The binder covers a surface of the probable transcription termination protein NusA from Nitrososphaerota that spans helices, loops and the edge of a strand, with greasy side chains set among charged ones.

Target sequence: MSEGFKLTDKEMKYISLFEAATGASVMDCVERGDLIVFIVNPGDMPKVLARKGLKIQRFSRLIKKRVKVIEYSDDPAKFLENALMPAKLTEPVRITERTDGKKIAVVTVDPEYKGMAIGREGRTIELIRYLARRHHKIDHVIVQ

Starting binder, a 76-residue minibinder: MTREEFLDFLYLPNIVIGYYTDDEIEEMADRIFEEVGDELTEEQLLAFFETEEGRPYKRAFEKYGDPFEAFLSDEQ

Co-folded model of the target and the binder:
């Protein structure tokens, strides 16, 4: 179970529909309860946010799930900032490496947005931690 | 802005936000249009973005630009 991305048949179908609707290229698709997350290639966000992106809303209604789109970045700090939308950060994400080799991301959130960054029952921060590990091998994410 | 236009205006940036369900957006629109009537003015829209419910949308516009302008320019 050390292979990068694992996609179910269902997630592969979601990717196909999303790409057909938007023209954006999807790097990853993660389903969590009533939420589907698409991670798109850098530079493809304008395709998602164009008027034809309203097809995503119709898709969302058909499958009865919320849709979130995150723009990928090769910079782990920028990727986490993108993933944390709509939360507002007061400084760039800091990434450090401990002596045991584990990577720590420290996210500093505007106090007014901290509840959004954590999410109900911690669901948002749990998703962020999963994506951080999956895409940038970050072992821990600390929200302050 | 009519209720239908407002819904489309909120649905698109919600894909980046990922915070509200479609039902929550529709309930939000219902509450707003019960108060303002048939059309939402620009001043009322800007006021919405300063509320707790609207702040995620303000943040999305700050990061990715105003999809309202892109959305309207496609409506030729």
């Amino acid at each position: 179970m050390s292979e990068g991305f694992k996609l179910t048949d269902k997630e592969m179908k979601y990717i196909s529909l999303f790409e057909a609707a938007t023209g954006a290229s999807v790097m990853d698709c993660v389903e969590r309860g009533d939420l589907i997350v698409f991670i798109v290639n850098p530079g493809d966000m304008p395709k998602v946010l164009a008027r034809k992106g309203l097809k995503i809303q119709r898709f969302s209604r058909l499958i009865k799930k919320r849709v979130k789109v995150i723009e990928y970045s090769d910079d782990p700090a920028k990727f986490l900032e993108n993933a944390l939308m709509p939360a507002k950060l007061t400084e760039p994400v800091r990434i450090t490496e401990r002596t045991d080799g584990k990577k720590i991301a420290v996210v500093t959130v505007d106090p007014e947005y901290k509840g959004m960054a954590i999410g109900r029952e911690g669901r948002t921060i749990e998703l962020i931690r999963y994506l951080a590990r999956r895409h940038h091998k970050i072992d821990h994410v600390i929200v302050q | 802005m009519t209720r239908e236009e407002f819904l489309d205006f909120l649905y698109l940036p919600n894909i980046v936000i990922g915070y509200y369900t479609d039902d929550e957006i529709e309930e939000m629109a219902d509450r707003i249009f019960e108060e303002v009537g048939d059309e939402l003015t620009e001043e009322q829209l800007l006021a919405f973005f300063e509320t707790e419910e609207g702040r995620p949308y303000k943040r999305a516009f700050e990061k990715y630009g105003d999809p309202f302008e892109a959305f309207l320019s496609d409506e030729q």

Every structure and outcome here is computed, and none comes from the bench. Each step alters the incumbent, the best binder so far.

## Step 1: position 19

The binder's loop residue Y19 rests on target M116. Should Y19→E be avoided?

Prediction: not necessarily; it is neutral, and the incumbent stays. Glutamate finds no steady partner, suggesting that the ring contributes little in this design.

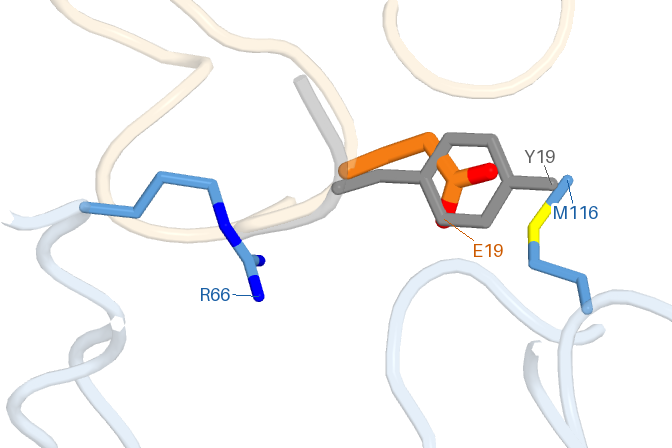
Y19→E beside target R66 and M116, with the old side chain gray, the new one orange and target residues blue. In every panel, a dashed line is a polar contact in that particular model; only those that persist from model to model count as bonds in the text.

## Step 2: positions 12 and 71

L12, in the binder's first helix, touches target L49 and G53; loop residue F71 touches target R51 and L54. Which way does predicted affinity move with L12→Q + F71→M?

Prediction: nowhere, so neither is kept. Q12 retains leucine's partners, adds target I56 and hydrogen-bonds to the target's V48 backbone, while M71 disengages. Gain and loss may cancel.

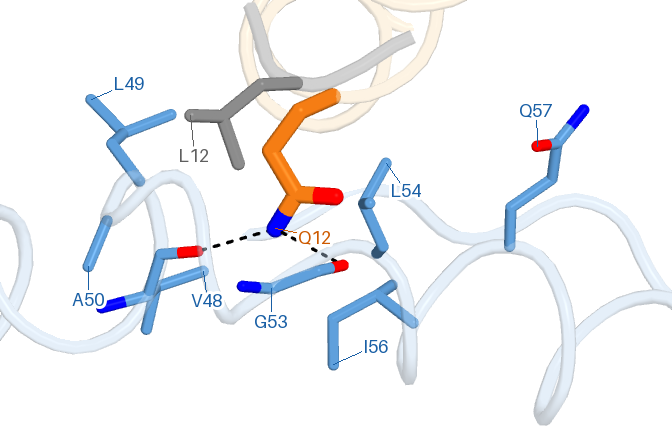
L12→Q with target V48, L49, G53 and I56.

## Step 3: position 60

A60, in the binder's fourth helix, grazes target M85. Is A60→V expected to enhance or reduce affinity?

Prediction: a large enhancement, making this the incumbent. Valine only brushes target M85 and P86, but binder Y19 and E24 now engage target R120. Direct contacts hardly explain the gain; perhaps a small branched side chain seats the binder better.

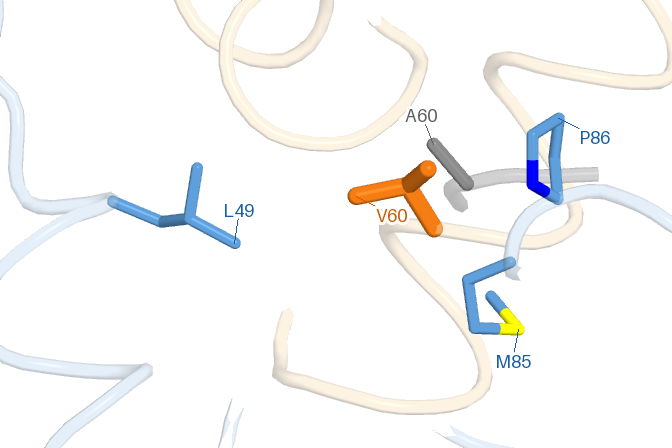
A60→V near target L49, M85 and P86.

## Step 4: positions 16 and 19

Binder V16, in the first helix, meets target M45 and L49, with a backbone hydrogen bond to K68. Binder Y19 lies against target M116 and R120. Should V16→I + Y19→D be avoided?

Prediction: yes, binding drops, and the incumbent holds. I16 keeps valine's contacts and adds target V69, whereas D19 barely reaches the target. Losing the ring is a plausible cause now that it also meets R120, but neither substitution is isolated.

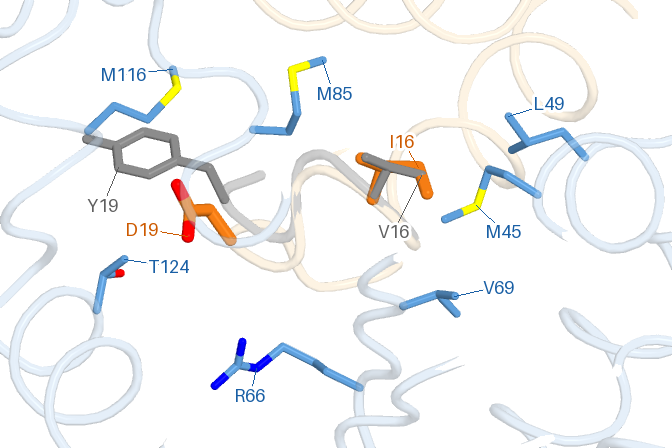
V16→I + Y19→D among target M45, L49, R66, V69 and M116.

## Step 5: position 12

Binder L12 sits against target L49, G53 and L54. In which direction does L12→Y move modelled affinity?

Prediction: downward, so leucine stays. Tyrosine reaches target R51 and hydrogen-bonds to its backbone, but leaves L49. Leucine and glutamine both touch L49, suggesting that a rigid ring fits this spot less well.

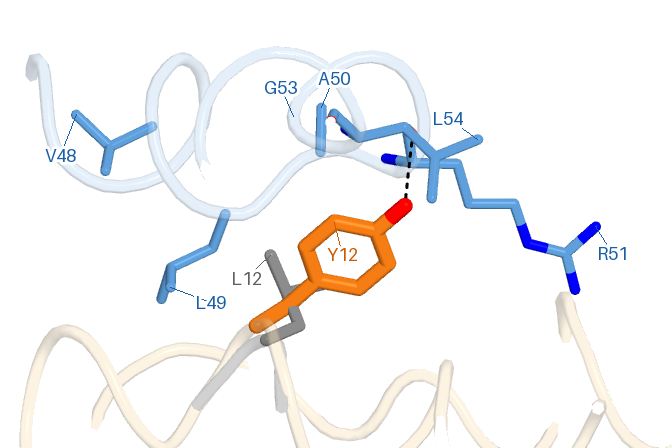
L12→Y with target L49, R51, G53 and L54.

## Step 6: position 15

I15, in the binder's first helix, touches target V48, L49, I56 and V69, and its backbone hydrogen-bonds to that of V69. Should we expect I15→T to raise or lower affinity?

Prediction: it raises affinity and is carried forward. Threonine keeps the backbone bond but sheds the greasy contacts, while binder D22 gains a hydrogen bond to target Q57. A smaller, polar side chain may settle more comfortably against the strand.

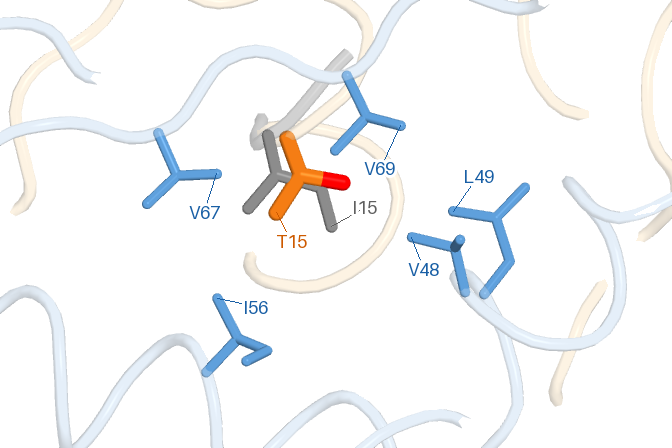
I15→T beside target V48, L49, I56 and V69.

## Step 7: position 65

The binder's loop residue G65 just skims target L49. Is G65→A one to avoid?

Prediction: not necessarily; binding is about level, and glycine remains. The new methyl rests on L49, but binder P67 and F68 lose their contacts with target L49 and R51, possibly an even trade.

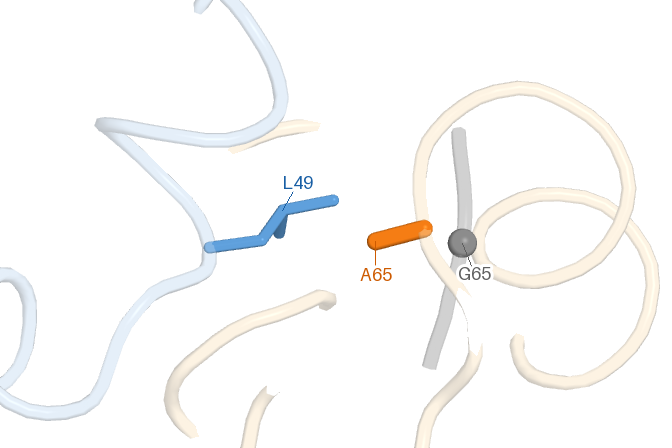
G65→A next to target L49.

## Step 8: position 59

R59, in the binder's fourth helix, lies along target M85, P86, K88 and Y113 and hydrogen-bonds to the backbone of P86 and A87. Where does predicted affinity go with R59→I?

Prediction: down, so arginine stays. Isoleucine retains much of the packing but loses K88 and the hydrogen bonds. This target loop probably favors a long side chain that can donate to its backbone carbonyls.

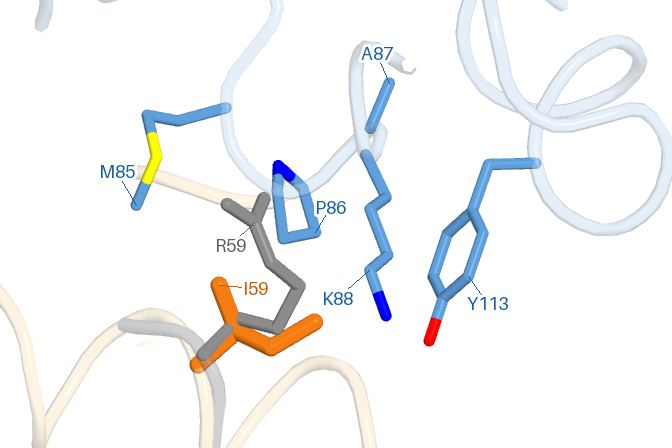
R59→I against target M85, P86, A87, K88 and Y113.

## Step 9: positions 63 and 68

K63, in the binder's fourth helix, touches target M85, hydrogen-bonds to N82 and sits near the like-charged K78. Binder loop residue F68 leans on target R51. Is K63→Y + F68→L expected to strengthen or weaken binding?

Prediction: neither; the incumbent stands. Y63 hydrogen-bonds to target K78 and N82 and touches E81 and M85, but L68 disengages and binder R59 loses its hold on target A87 and Y113. These losses may offset the relief from charge repulsion.

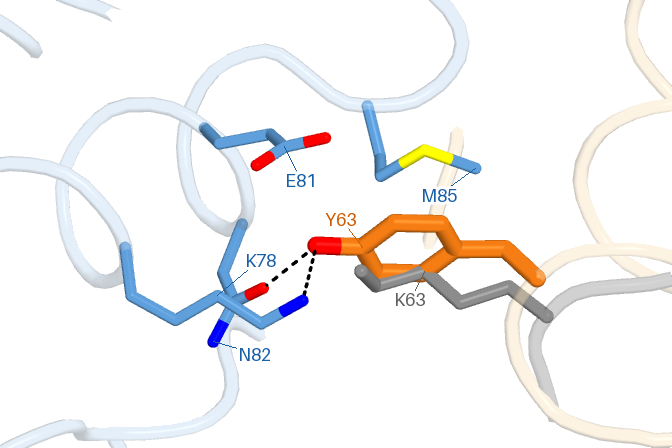
K63→Y with target K78, E81, N82 and M85.

## Step 10: position 60

Binder V60 lightly brushes target L49, M85 and P86. Should V60→M be avoided?

Prediction: yes, binding falls sharply, and valine stays. Methionine presses on L49, while binder V16 loses its backbone hydrogen bond to target K68. The longer side chain may push the binder out of position.

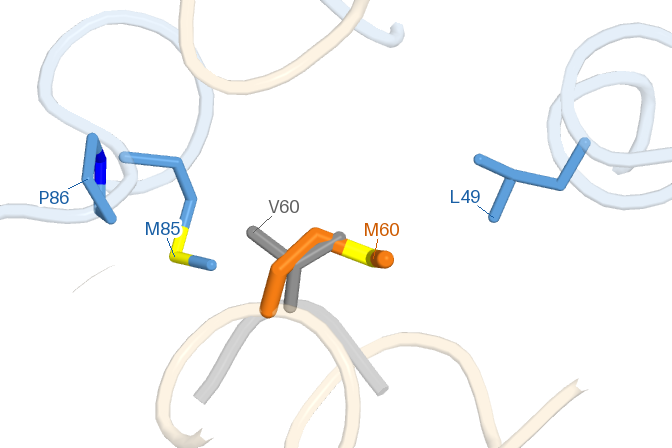
V60→M near target L49, M85 and P86.

## Step 11: position 63

Binder K63 still contacts target N82 and M85, close to K78. Which way does K63→R shift computed affinity?

Prediction: it stays put, and lysine is retained. Arginine keeps those contacts and adds a salt bridge to target E71, but remains near the positive K78. The position seems tolerant of different large polar side chains.

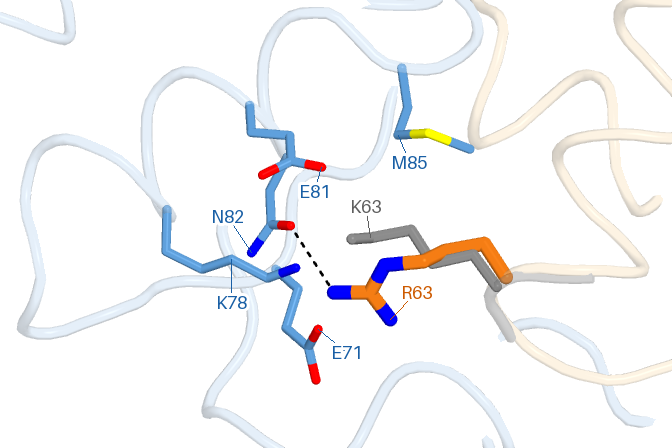
K63→R with target E71, K78, N82 and M85.

## Step 12: positions 11 and 28

Y11, in the binder's first helix, rests on target Q57; M28, in its second, has no steady target contact. Is Y11→R + M28→A expected to enhance or reduce affinity?

Prediction: enhance, and both join the incumbent. R11 lies against target Q57 and R61, despite sharing the latter's charge, while A28 stays off the target. Binder T15 takes over the hydrogen bond to Q57 from binder D22 and now touches target V69. This rearrangement may help, though neither substitution can be credited alone.

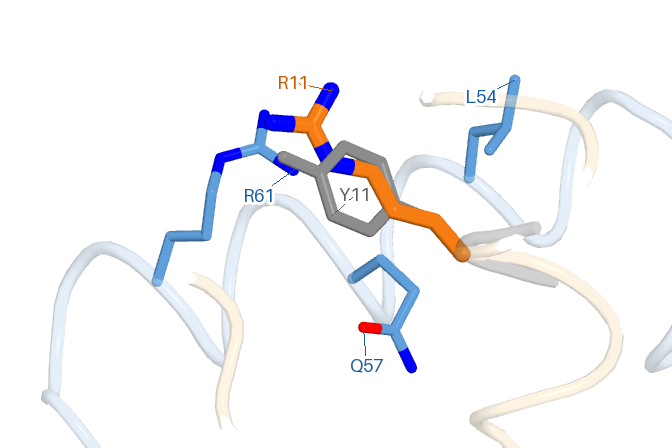
Y11→R beside target L54, Q57 and R61.

## Step 13: position 60

Binder V60 remains at the fringe of target L49, M85 and P86. Should we steer clear of V60→L?

Prediction: yes, binding drops steeply, so valine remains. Leucine leans on M85, and the backbone bond to target V69 shifts from binder T15 to V16. As with methionine, extra bulk seems to disturb the fit along the strand.

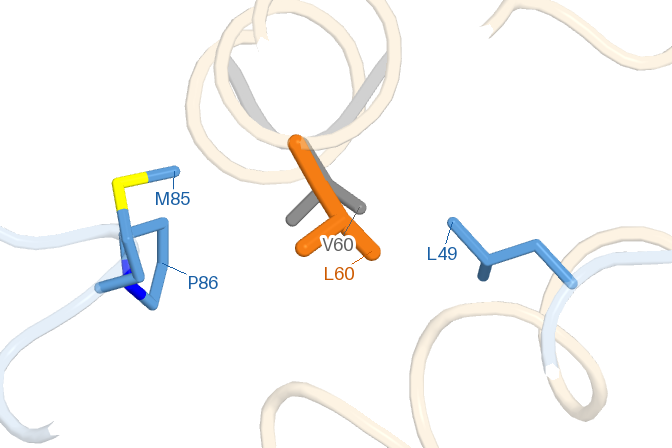
V60→L near target L49, M85 and P86.

## Step 14: position 9

F9, in the binder's first helix, has no steady target contact. Which way does modelled affinity go with F9→Y?

Prediction: neither way, and the incumbent is unchanged. Tyrosine also stays clear of the target, so its hydroxyl presumably has nothing to add there.

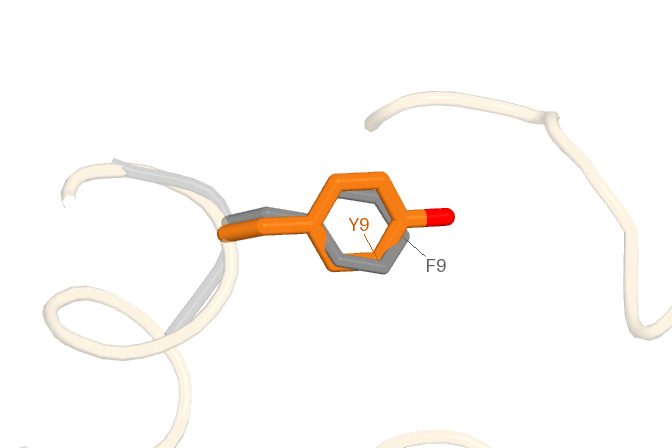
F9→Y, with no target residue close enough to draw.

## Step 15: position 65

Binder G65 now makes no lasting target contact. Is G65→R expected to help or hurt affinity?

Prediction: neither, so glycine stays. Arginine touches target P46, L49 and A50 and hydrogen-bonds to the P46 backbone. As with alanine, added contact brings no clear benefit, perhaps because this loop is peripheral.

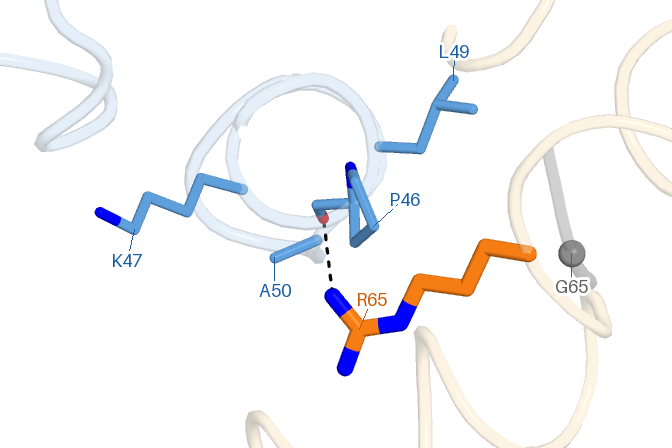
G65→R against target P46, L49 and A50.

## Step 16: positions 19 and 59

Binder Y19 meets target M116 and R120, while binder R59 lies across target M85, P86, K88 and Y113, bonding to the loop's backbone. Should Y19→E + R59→E be avoided?

Prediction: yes, binding weakens, and neither is kept. E19 only grazes target R66, and binder E24 loses its salt bridge to target R120. E59 hydrogen-bonds to Y113 but cannot donate to backbone carbonyls. That loss echoes the isoleucine result, although either substitution could contribute.

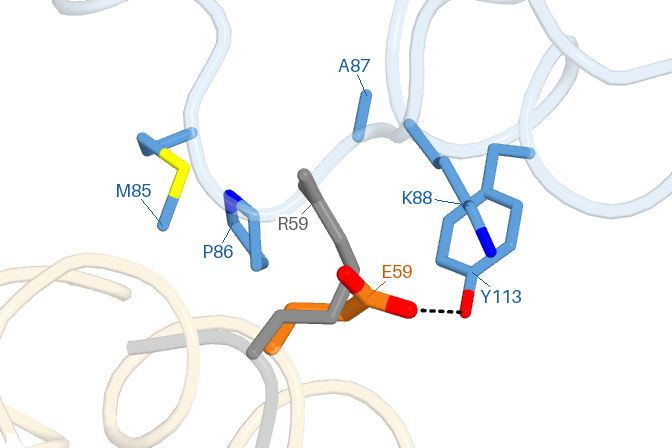
R59→E with target M85, P86, A87, K88 and Y113.

## What this target wants

The best design carries Y11→R + I15→T + M28→A + A60→V. It is predicted to bind far better than the start, with a confidently modelled interface.

Final binder: MTREEFLDFLRLPNTVIGYYTDDEIEEAADRIFEEVGDELTEEQLLAFFETEEGRPYKRVFEKYGDPFEAFLSDEQ

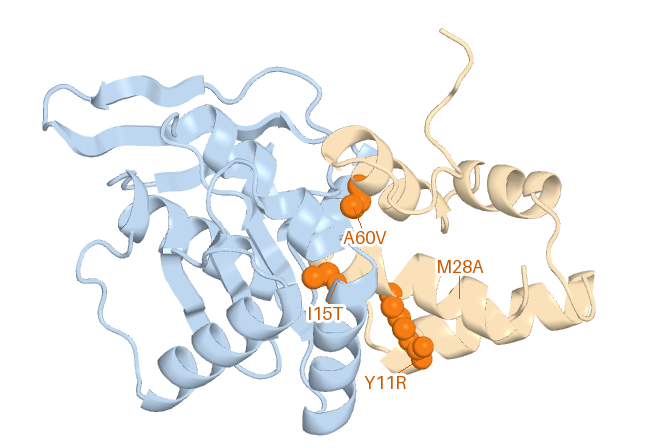
The final complex, with the target pale blue, the binder pale orange and side chains that differ from the start as orange spheres.

The predictions favor a binder whose backbone at positions 15 to 18 hydrogen-bonds to target R66, K68 and V69, with small, polar threonine at 15. Binder L12, V16 and Y64 cover target L49, and a ring at 12 is best avoided. Arginine at 59 suits the backbone of target P86 and A87. Size appears most critical at 60, where valine far outperforms alanine, leucine and methionine.

With less certainty, the predictions favor R11 together with A28, and tyrosine over an acid at 19 once it reaches target R120. Binder positions 9, 63 and 65 tolerate the substitutions tried, and extra contacts alone do not assure better predicted binding.